# Side-chain swaps in a minibinder against a PEP-CTERM protein

The surface this binder covers is a largely nonpolar stretch of β-strands, bordered by loops and a short helix bearing acidic residues. It belongs to a PEP-CTERM sorting domain-containing protein from Pseudomonadota. All structures and binding changes here are computational predictions, not experimental observations.

Target sequence: MIQTAVVNGVGVYNYTDANGNPATLTVTRLDGNPLGWTTTYDNLTAPAWDISPWTEPSDTIPGEKTGLRFTFSSPVNAFGLEIGDWATCCYEATRPAAIQSTYGVPAEGSGLWIRFNGGAATLPANALSENDNPGWVAESRFTNFIGAIDDSGSFTTVDFWGDGFGEALYAGGTLRFAAIRRGAIGGTVAPVPAVSDTGLLAGLLGIAAFGAYRMRRRAIR

Starting binder, 65 residues: MRIITIFYFDPEGRVNLVIVDPDDEEELEELEELHKGGPFVRLEDLSESLKRKVKAFRRIFLGED

The two are predicted to dock like this:
């Protein structure tokens, strides 16, 4: 696991990839504006970037373009960072119905969104109150660590944004990332498609028996 | 298919466990049931399969065993 401290502004962070070669992590705002930052927030490692979620006319998903893009010159499959100030307010913003249906997300809340390789965005976190922030519930602190692992693949970009409009969202403090061996956290229990569906299993057995019967009849003739 | 797993950790070991592409229907049902009590669950309440995933996450990101 590589760990590095956040540097204010557009940063390039050097690392050694899984093959021992030099590589870089580049951090930018999706809207192309300069990175915002903060020097102090509670027990968050400082400095950190200040996203300050807001809507822009070019957003496909509200809040997307004020977010951050992390670009790895060599693929990784584990990525995480500290965050601050999430879920302190701003739960009443409603998401457009098209966003709700397309992404399967609730109508309301201060959300944390993530997207890998420009693929489908997901909403791993949504707050309707401060009690949805684990740092607040556990220690009365609006600081957390968030991480993701792709156990079956890799990625070269991560987009991270919030939609709690009007609240600050501090990101970084520290960045942690790695290329881990595939299957390092995956279960070894083979998925048994239709094991929990007796009807599907019975249907598959019936189809196989019928096919075998027909083949035997043809061969006899 | 790619499996993307996103975890939250707090200092007390409570987690918000979100798996975008669960391994099977049983894991999906477990995650849905766990989250009925709120977005954060205790490690001790997880199945052994989910415990292994959270422990691997902690080892990878936090250097814990």
């Amino acid at each position: 696991m590589i760990q590095t401290a956040v540097v204010n502004g557009v940063g390039v962070y050097n690392y050694t990839d899984a093959n021992g070669n030099p590589a870089t992590l580049t951090v930018t705002r999706l809207d192309g504006n300069p990175l915002g930052w903060t020097t102090t927030y509670d027990n968050l490692t400082a400095p950190a970037w200040d996203i300050s979620p807001w809507t822009e006319p070019s957003d496909t998903i509200p809040g997307e373009k004020t977010g951050l893009r992390f670009t790895f010159s060599s693929p990784v499959n584990a990525f995480g960072l500290e965050i601050g100030d999430w879920a302190t307010c701003c739960y009443e913003a409603t998401r457009p119905a098209a966003i709700q249906s397309t992404y399967g997300v609730p109508a309301e809340g201060s959300g944390l969104w993530i997207r890998f390789n420009g693929g489908a965005a997901t909403l791993p976190a949504n707050a309707l109150s401060e009690n949805d922030n684990p740092g607040w519930v556990a220690e009365s602190r609006f600081t957390n660590f968030i991480g993701a692992i792709d156990d079956s693949g890799s990625f070269t970009t991560v987009d991270f944004w919030g939609d709690g409009f009007g609240e600050a969202l501090y990101a970084g403090g520290t960045l942690r990332f790695a290329a881990i061996r595939r299957g390092a956290i995956g279960g070894t229990v083979a998925p048994v498609p239709a094991v929990s569906d007796t009807g599907l299993l019975a249907g598959l057995l019936g189809i196989a028996a019928f096919g075998a019967y027909r083949m035997r009849r043809r061969a006899i003739r | 298919m790619r499996i993307i797993t996103i975890f939250y950790f707090d200092p007390e070991g409570r987690v918000n466990l979100v798996i975008v592409d669960p391994d099977d229907e049983e894991e999906l049902e477990e995650l849905e049931e766990l989250h009925k009590g709120g977005p954060f669950v205790r490690l001790e309440d997880l199945s052994e399969s989910l415990k292994r995933k959270v422990k691997a996450f902690r080892r990878i990101f936090l250097g814990e065993d």

Each mutant is made from, and compared with, the parent: the best design up to that point.

## The first strand and its adjoining loop

With R2Y/F9N, predicted binding is improved. Arg2, on the binder's first strand, only grazes target Asp150 and Ser152, whereas Tyr2 lies against target Phe116 and hydrogen-bonds to Asp150. A ring tipped with a hydroxyl plausibly suits this mixed patch. Loop position 9 has no lasting contact before or after, but the binder shifts, and neither swap can be credited alone. Both are kept.

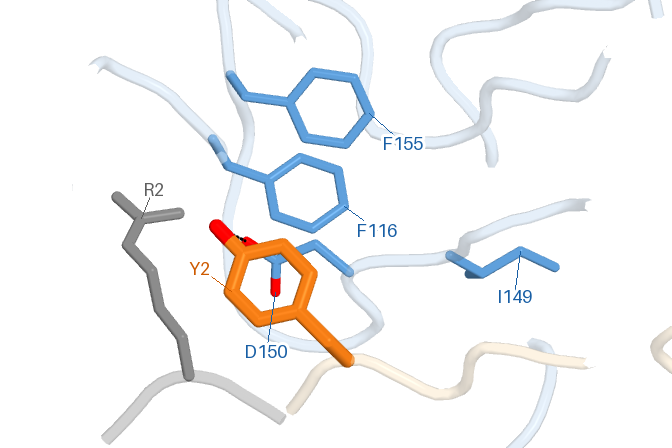
R2Y, with the old binder overlaid on the new pose, the old side chain gray, the new one orange, and target Phe116, Ile149, Asp150 and Phe155 blue. Dashes in these pictures mark polar contacts in a single prediction; a bond that most other predictions lack is treated as absent in the text.

F7P sends computed binding sharply up. Binder Phe7 touches target Phe145 and shares a backbone hydrogen bond with it; Pro7 instead meets Pro134 and Ala138 on the target's helix. The binder resettles, bringing its Thr5 against target Asn144. Proline cannot donate a backbone hydrogen bond, but its compact, rigid ring may fit this strand end better. This mutant becomes the parent.

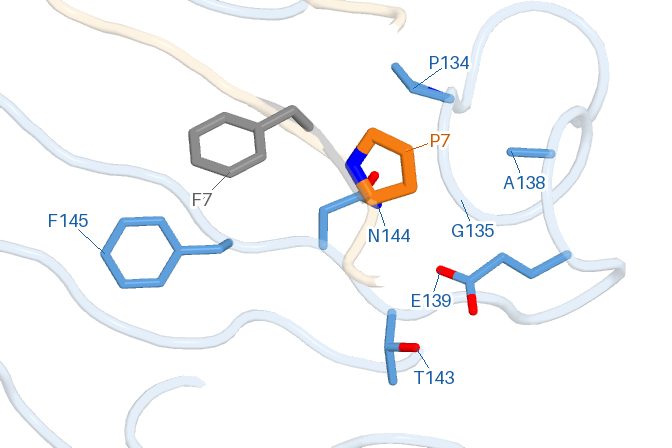
F7P beside target Pro134, Ala138, Asn144 and Phe145.

The predicted effect of T5W is strongly negative. Where binder Thr5 rests on target Asn144, tryptophan also reaches Pro124, Ala125, Pro134 and Ile146. Meanwhile, binder Ile3 loses target Ile114. The bulky ring may disturb the strand's seating, so touching more of the target need not help.

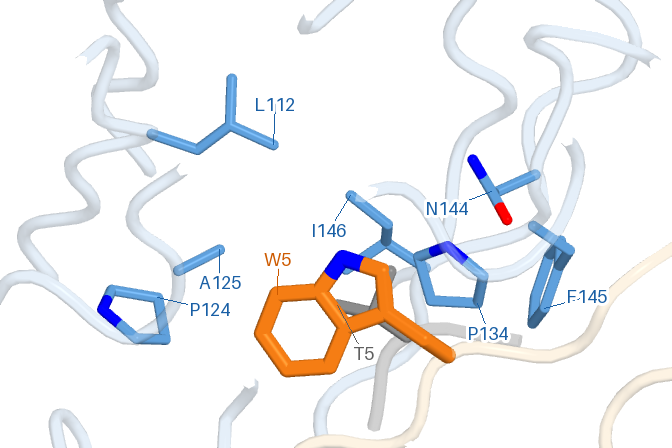
T5W among target Pro124, Ala125, Pro134, Asn144 and Ile146.

## The binder's helices and loops

P22L/E25M gives a poorer predicted binder. Neither position, one in a loop and one in the first helix, holds a target contact in either form. The binder shifts, and its Tyr8 and Val18 leave target Phe145 and Pro124, respectively. Local contacts do not explain why.

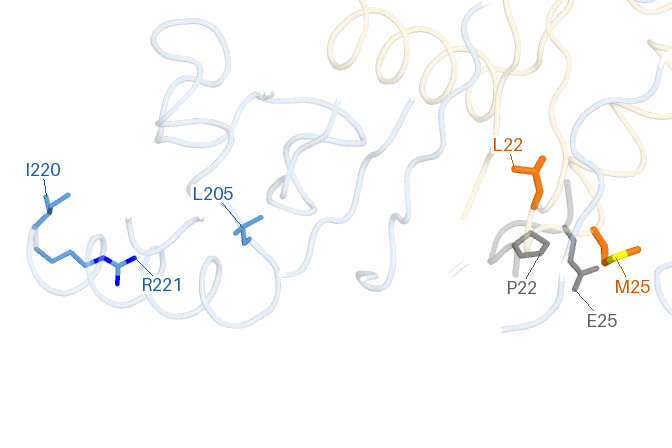
P22L/E25M with target Leu205, Ile220 and Arg221.

Predicted binding is greatly reduced by E29D/F57S. Binder position 29 stays off the interface. On the second helix, Phe57 covers target Phe145, Gly147 and Ile149, while serine merely brushes Ile149 and Ile185. Lost hydrophobic packing is the likely cause, although the paired swaps leave that unproven.

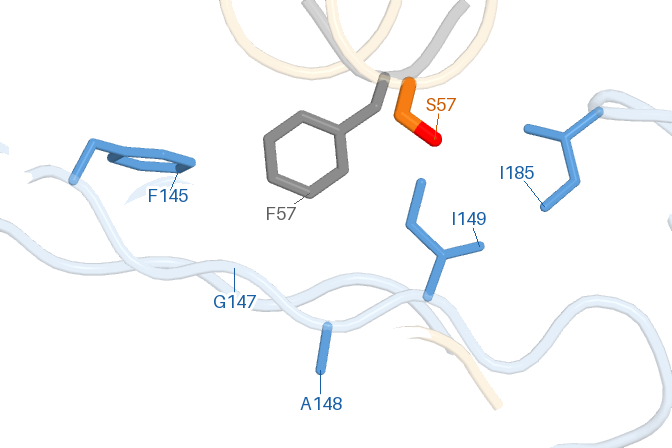
F57S facing target Phe145, Gly147, Ile149 and Ile185.

For P39I, computed binding goes down. Both residues touch target Asp132 from a binder loop, so isoleucine finds no new partner. The binder moves, gaining some contacts and losing others; proline may help by holding the loop's shape.

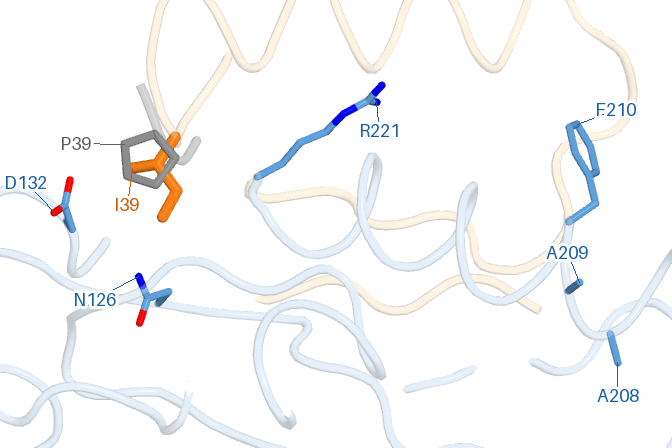
P39I near target Asn126 and Asp132.

N9F/H35Y makes a much poorer predicted binder. In the current parent, Asn9 hydrogen-bonds to target Glu139 through both backbone and side chain. Phenylalanine lacks the amide and scarcely reaches Glu139. Binder position 35, in the first helix, has no stable partner either way, which points to the lost polar bonds without isolating them.

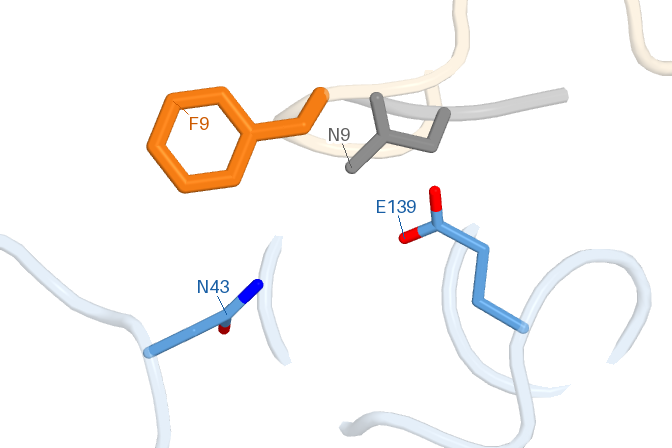
N9F with target Asn43 and Glu139.

R14L has a large negative predicted effect. Binder Arg14 skims target Val137 and Ala138 from a loop, and leucine settles onto Val137. However, binder Ile3 and Ile6 lose their packing against target Ile114 and Phe145. The local gain may come at the first strand's expense.

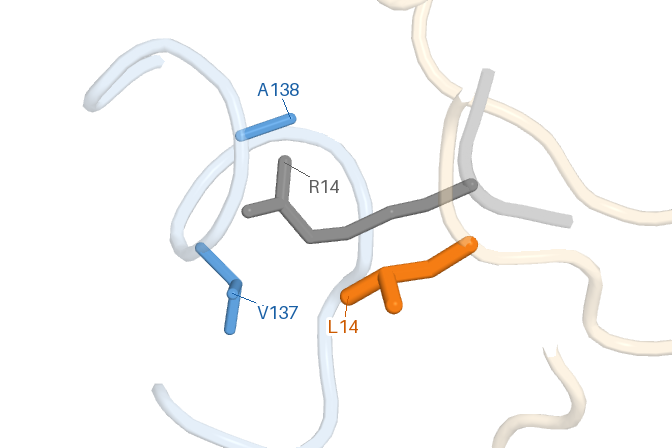
R14L next to target Val137 and Ala138.

## The N-terminal strand and the first helix

Computed binding goes far down with M1F. Methionine and phenylalanine at the binder's tip both contact target Phe116, Asp150 and Phe155, though the binder shifts. A flexible chain may fit here better than a rigid ring, but the unchanged partners offer little explanation.

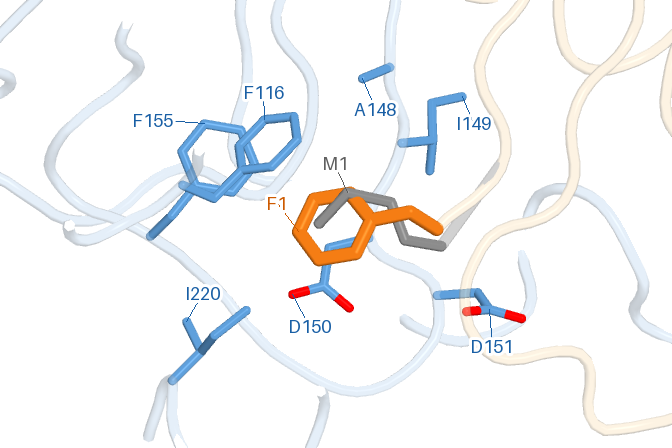
M1F among target Phe116, Asp150 and Phe155.

With I3T, predicted binding is heavily reduced. Binder Ile3 sits in a nonpolar patch formed by target Ile114, Phe116, Pro124 and Ala148. Threonine retains only Pro124. It branches as isoleucine does, but is probably too small and polar for this site.

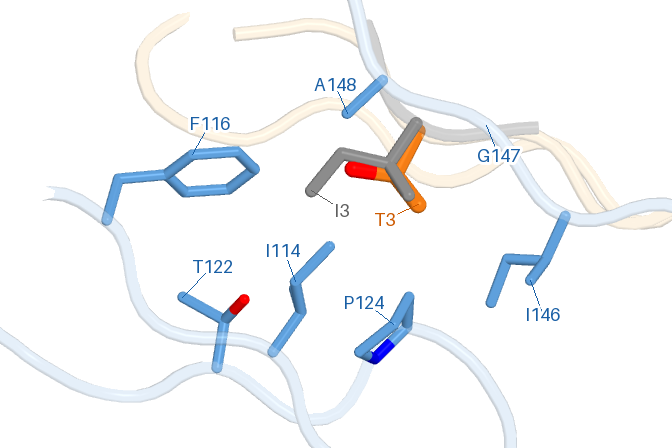
I3T with target Ile114, Phe116, Pro124 and Ala148.

The E32H mutant is a far poorer predicted binder. Glu32, on the binder's first helix, forms salt bridges with Arg217 and Arg218 near the target's C-terminus. Histidine keeps no regular contact, suggesting that the negative charge matters in this parent.

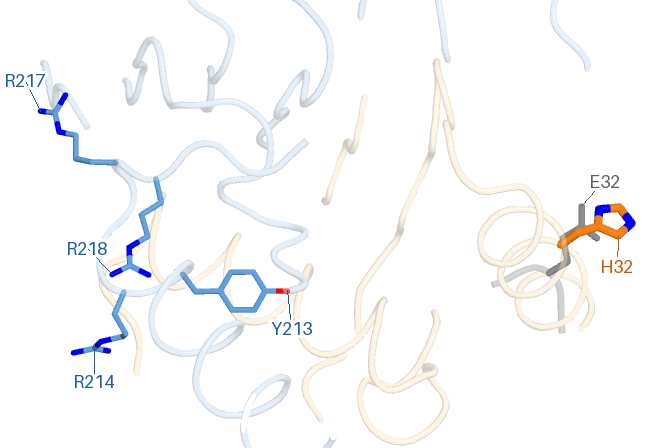
E32H with target Tyr213, Arg214, Arg217 and Arg218.

For I4Y, the predicted effect is sharply negative. Either residue pairs its backbone with target Gly147, so that bond cannot explain the result. Binder Ile3 loses target Ile114, but this happens in many unrelated mutants and is only weak evidence that tyrosine crowds the strand.

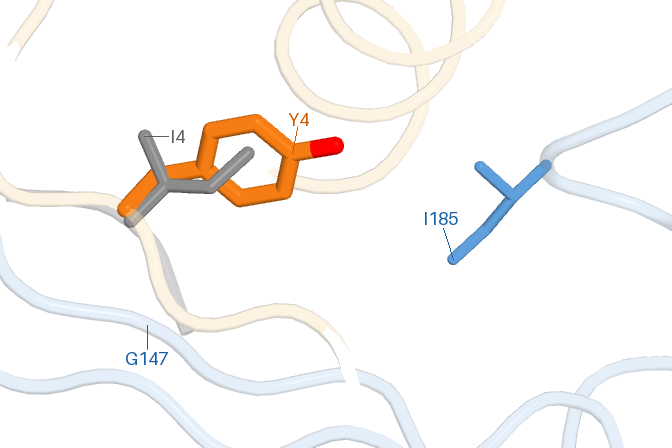
I4Y beside target Gly147 and Ile185.

## The second helix against the target's strands

F61D brings computed binding steeply down. Binder Phe61 nestles among target Met1, Ala78, Phe79, Phe145, Gly147, Ala148, Ile149 and Arg176. Aspartate keeps just the Met1 contact and the backbone hydrogen bond to Arg176. A short, charged side chain presumably leaves this mostly nonpolar pocket unfilled.

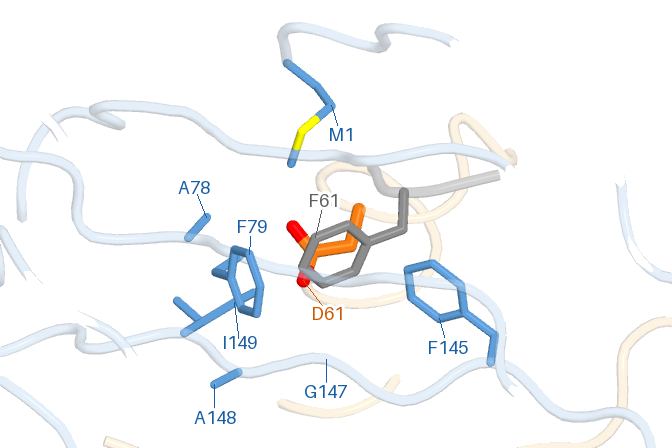
F61D among target Met1, Ala78, Phe79, Phe145 and Ile149.

F57M yields a better predicted binder. The binder's phenylalanine lies over target Phe145, Gly147 and Ile149; methionine lies over Ala148 and Ile149, and binder Val18 gains target Thr122. Taken with the serine mutant, this suggests that position 57 needs nonpolar bulk and benefits from flexibility. Met57 is carried into the parent.

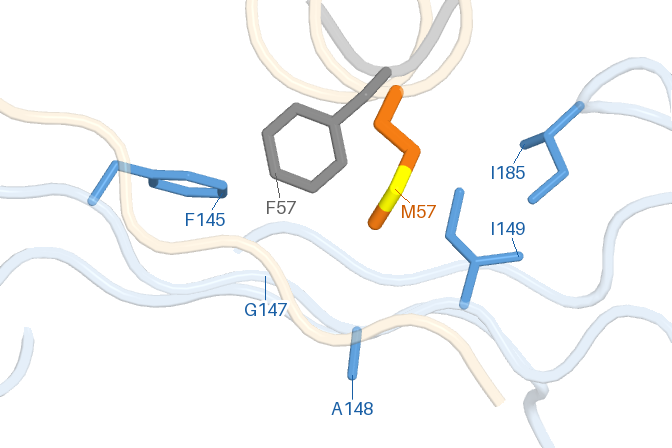
F57M facing target Phe145, Gly147, Ala148 and Ile149.

## Around the target's short helix

Predicted binding is reduced by N9Q. Binder Asn9 now hydrogen-bonds to target Asn43 and Glu139 and leans on Arg141. Glutamine still touches Glu139 but makes neither bond. Its extra methylene probably carries the same amide out of position.

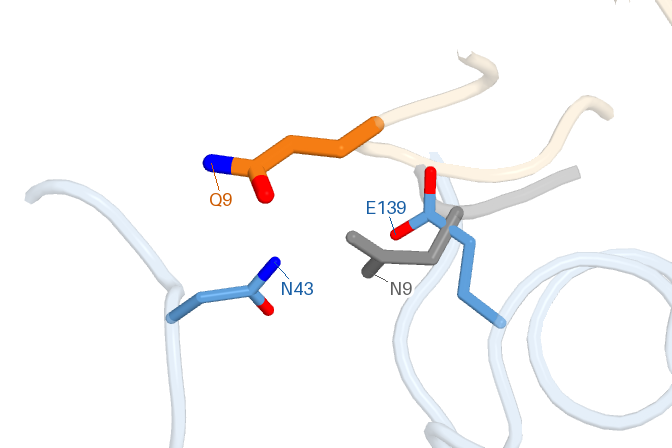
N9Q with target Asn43 and Glu139, the old binder overlaid on the new pose.

The predicted effect of D10I/F40E is negative. In the binder's loops, position 10 trades target Pro134 for Ala138 and Glu139, while position 40 gives up target Trp86 and Pro134 and places a negative charge near Asp132. Repulsion and lost aromatic packing are plausible causes, but the swaps are not tested separately.

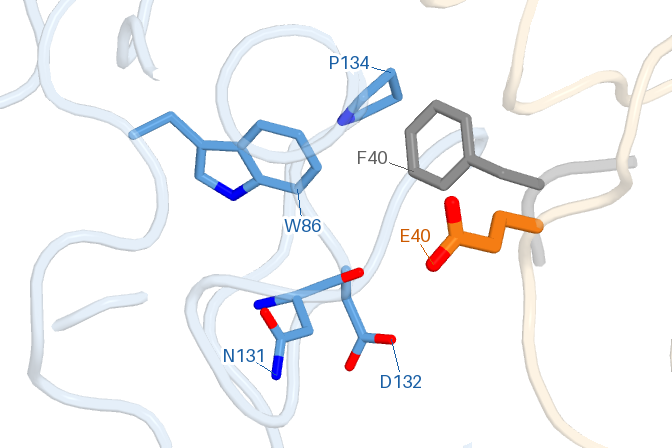
F40E near target Trp86, Asp132 and Pro134.

With I6L/R14A, computed binding goes down a long way. Binder Leu6 preserves the backbone hydrogen bond to target Phe145 but loses isoleucine's packing there, and Ala14 loses arginine's contact with target Pro134. Binder Ile3 also parts from target Ile114, Phe116 and Thr122. Either swap could be responsible: leucine favors strands less than isoleucine does, and replacing Arg14 was also costly in R14L.

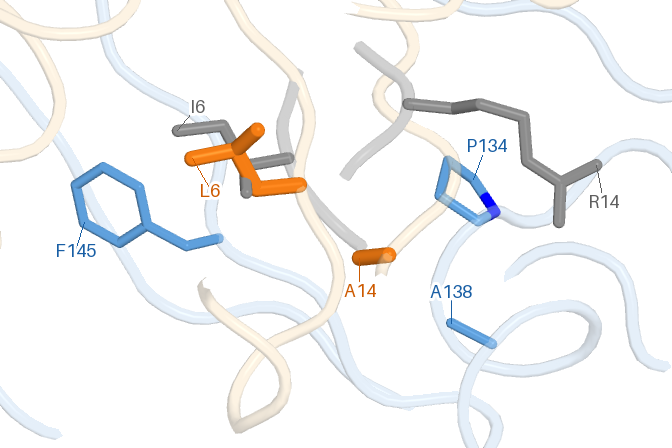
I6L/R14A with target Pro134, Ala138 and Phe145.

## The interface as a whole

The best design of the series carries R2Y/F7P/F9N/F57M. It is a far better predicted binder than the start, and its interface is modelled with confidence.

Final sequence: MYIITIPYNDPEGRVNLVIVDPDDEEELEELEELHKGGPFVRLEDLSESLKRKVKAMRRIFLGED

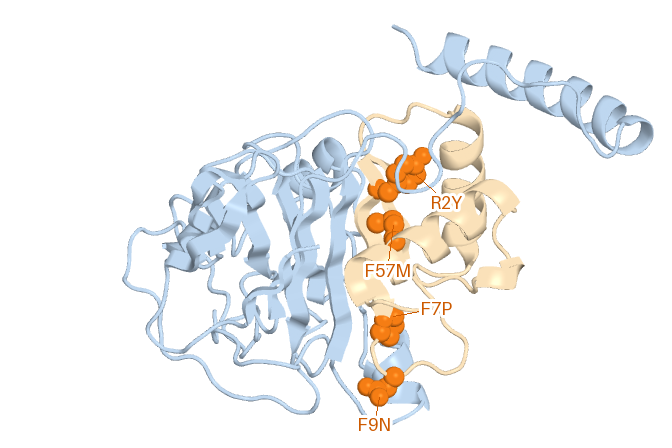
The whole final complex, with the target pale blue, the binder pale orange, and side chains that differ from the start as orange spheres.

The predictions favor a binder strand whose backbone pairs with the target, joining binder positions 2, 4, 6 and 8 to target Ile149, Gly147, Phe145 and Thr143. Along it, they prefer flexible Met1, isoleucines at 3 and 4 and probably 6, modest Thr5 and compact Pro7. Tyr2 appears to suit its aromatic and acidic neighbors, though it is never tested alone.

On the binder's second helix, they favor nonpolar side chains: pliable Met57 and pocket-filling Phe61. Elsewhere on the binder, they favor the short amide of Asn9 near target Glu139, and retaining Arg14, Glu32, Pro39 and probably Phe40.

They argue against large rings at binder positions 1, 4 and 5, small polar or charged residues at 3, 61 and probably 57, and a longer amide at 9. An acidic side chain facing target Asp132 is probably best avoided too.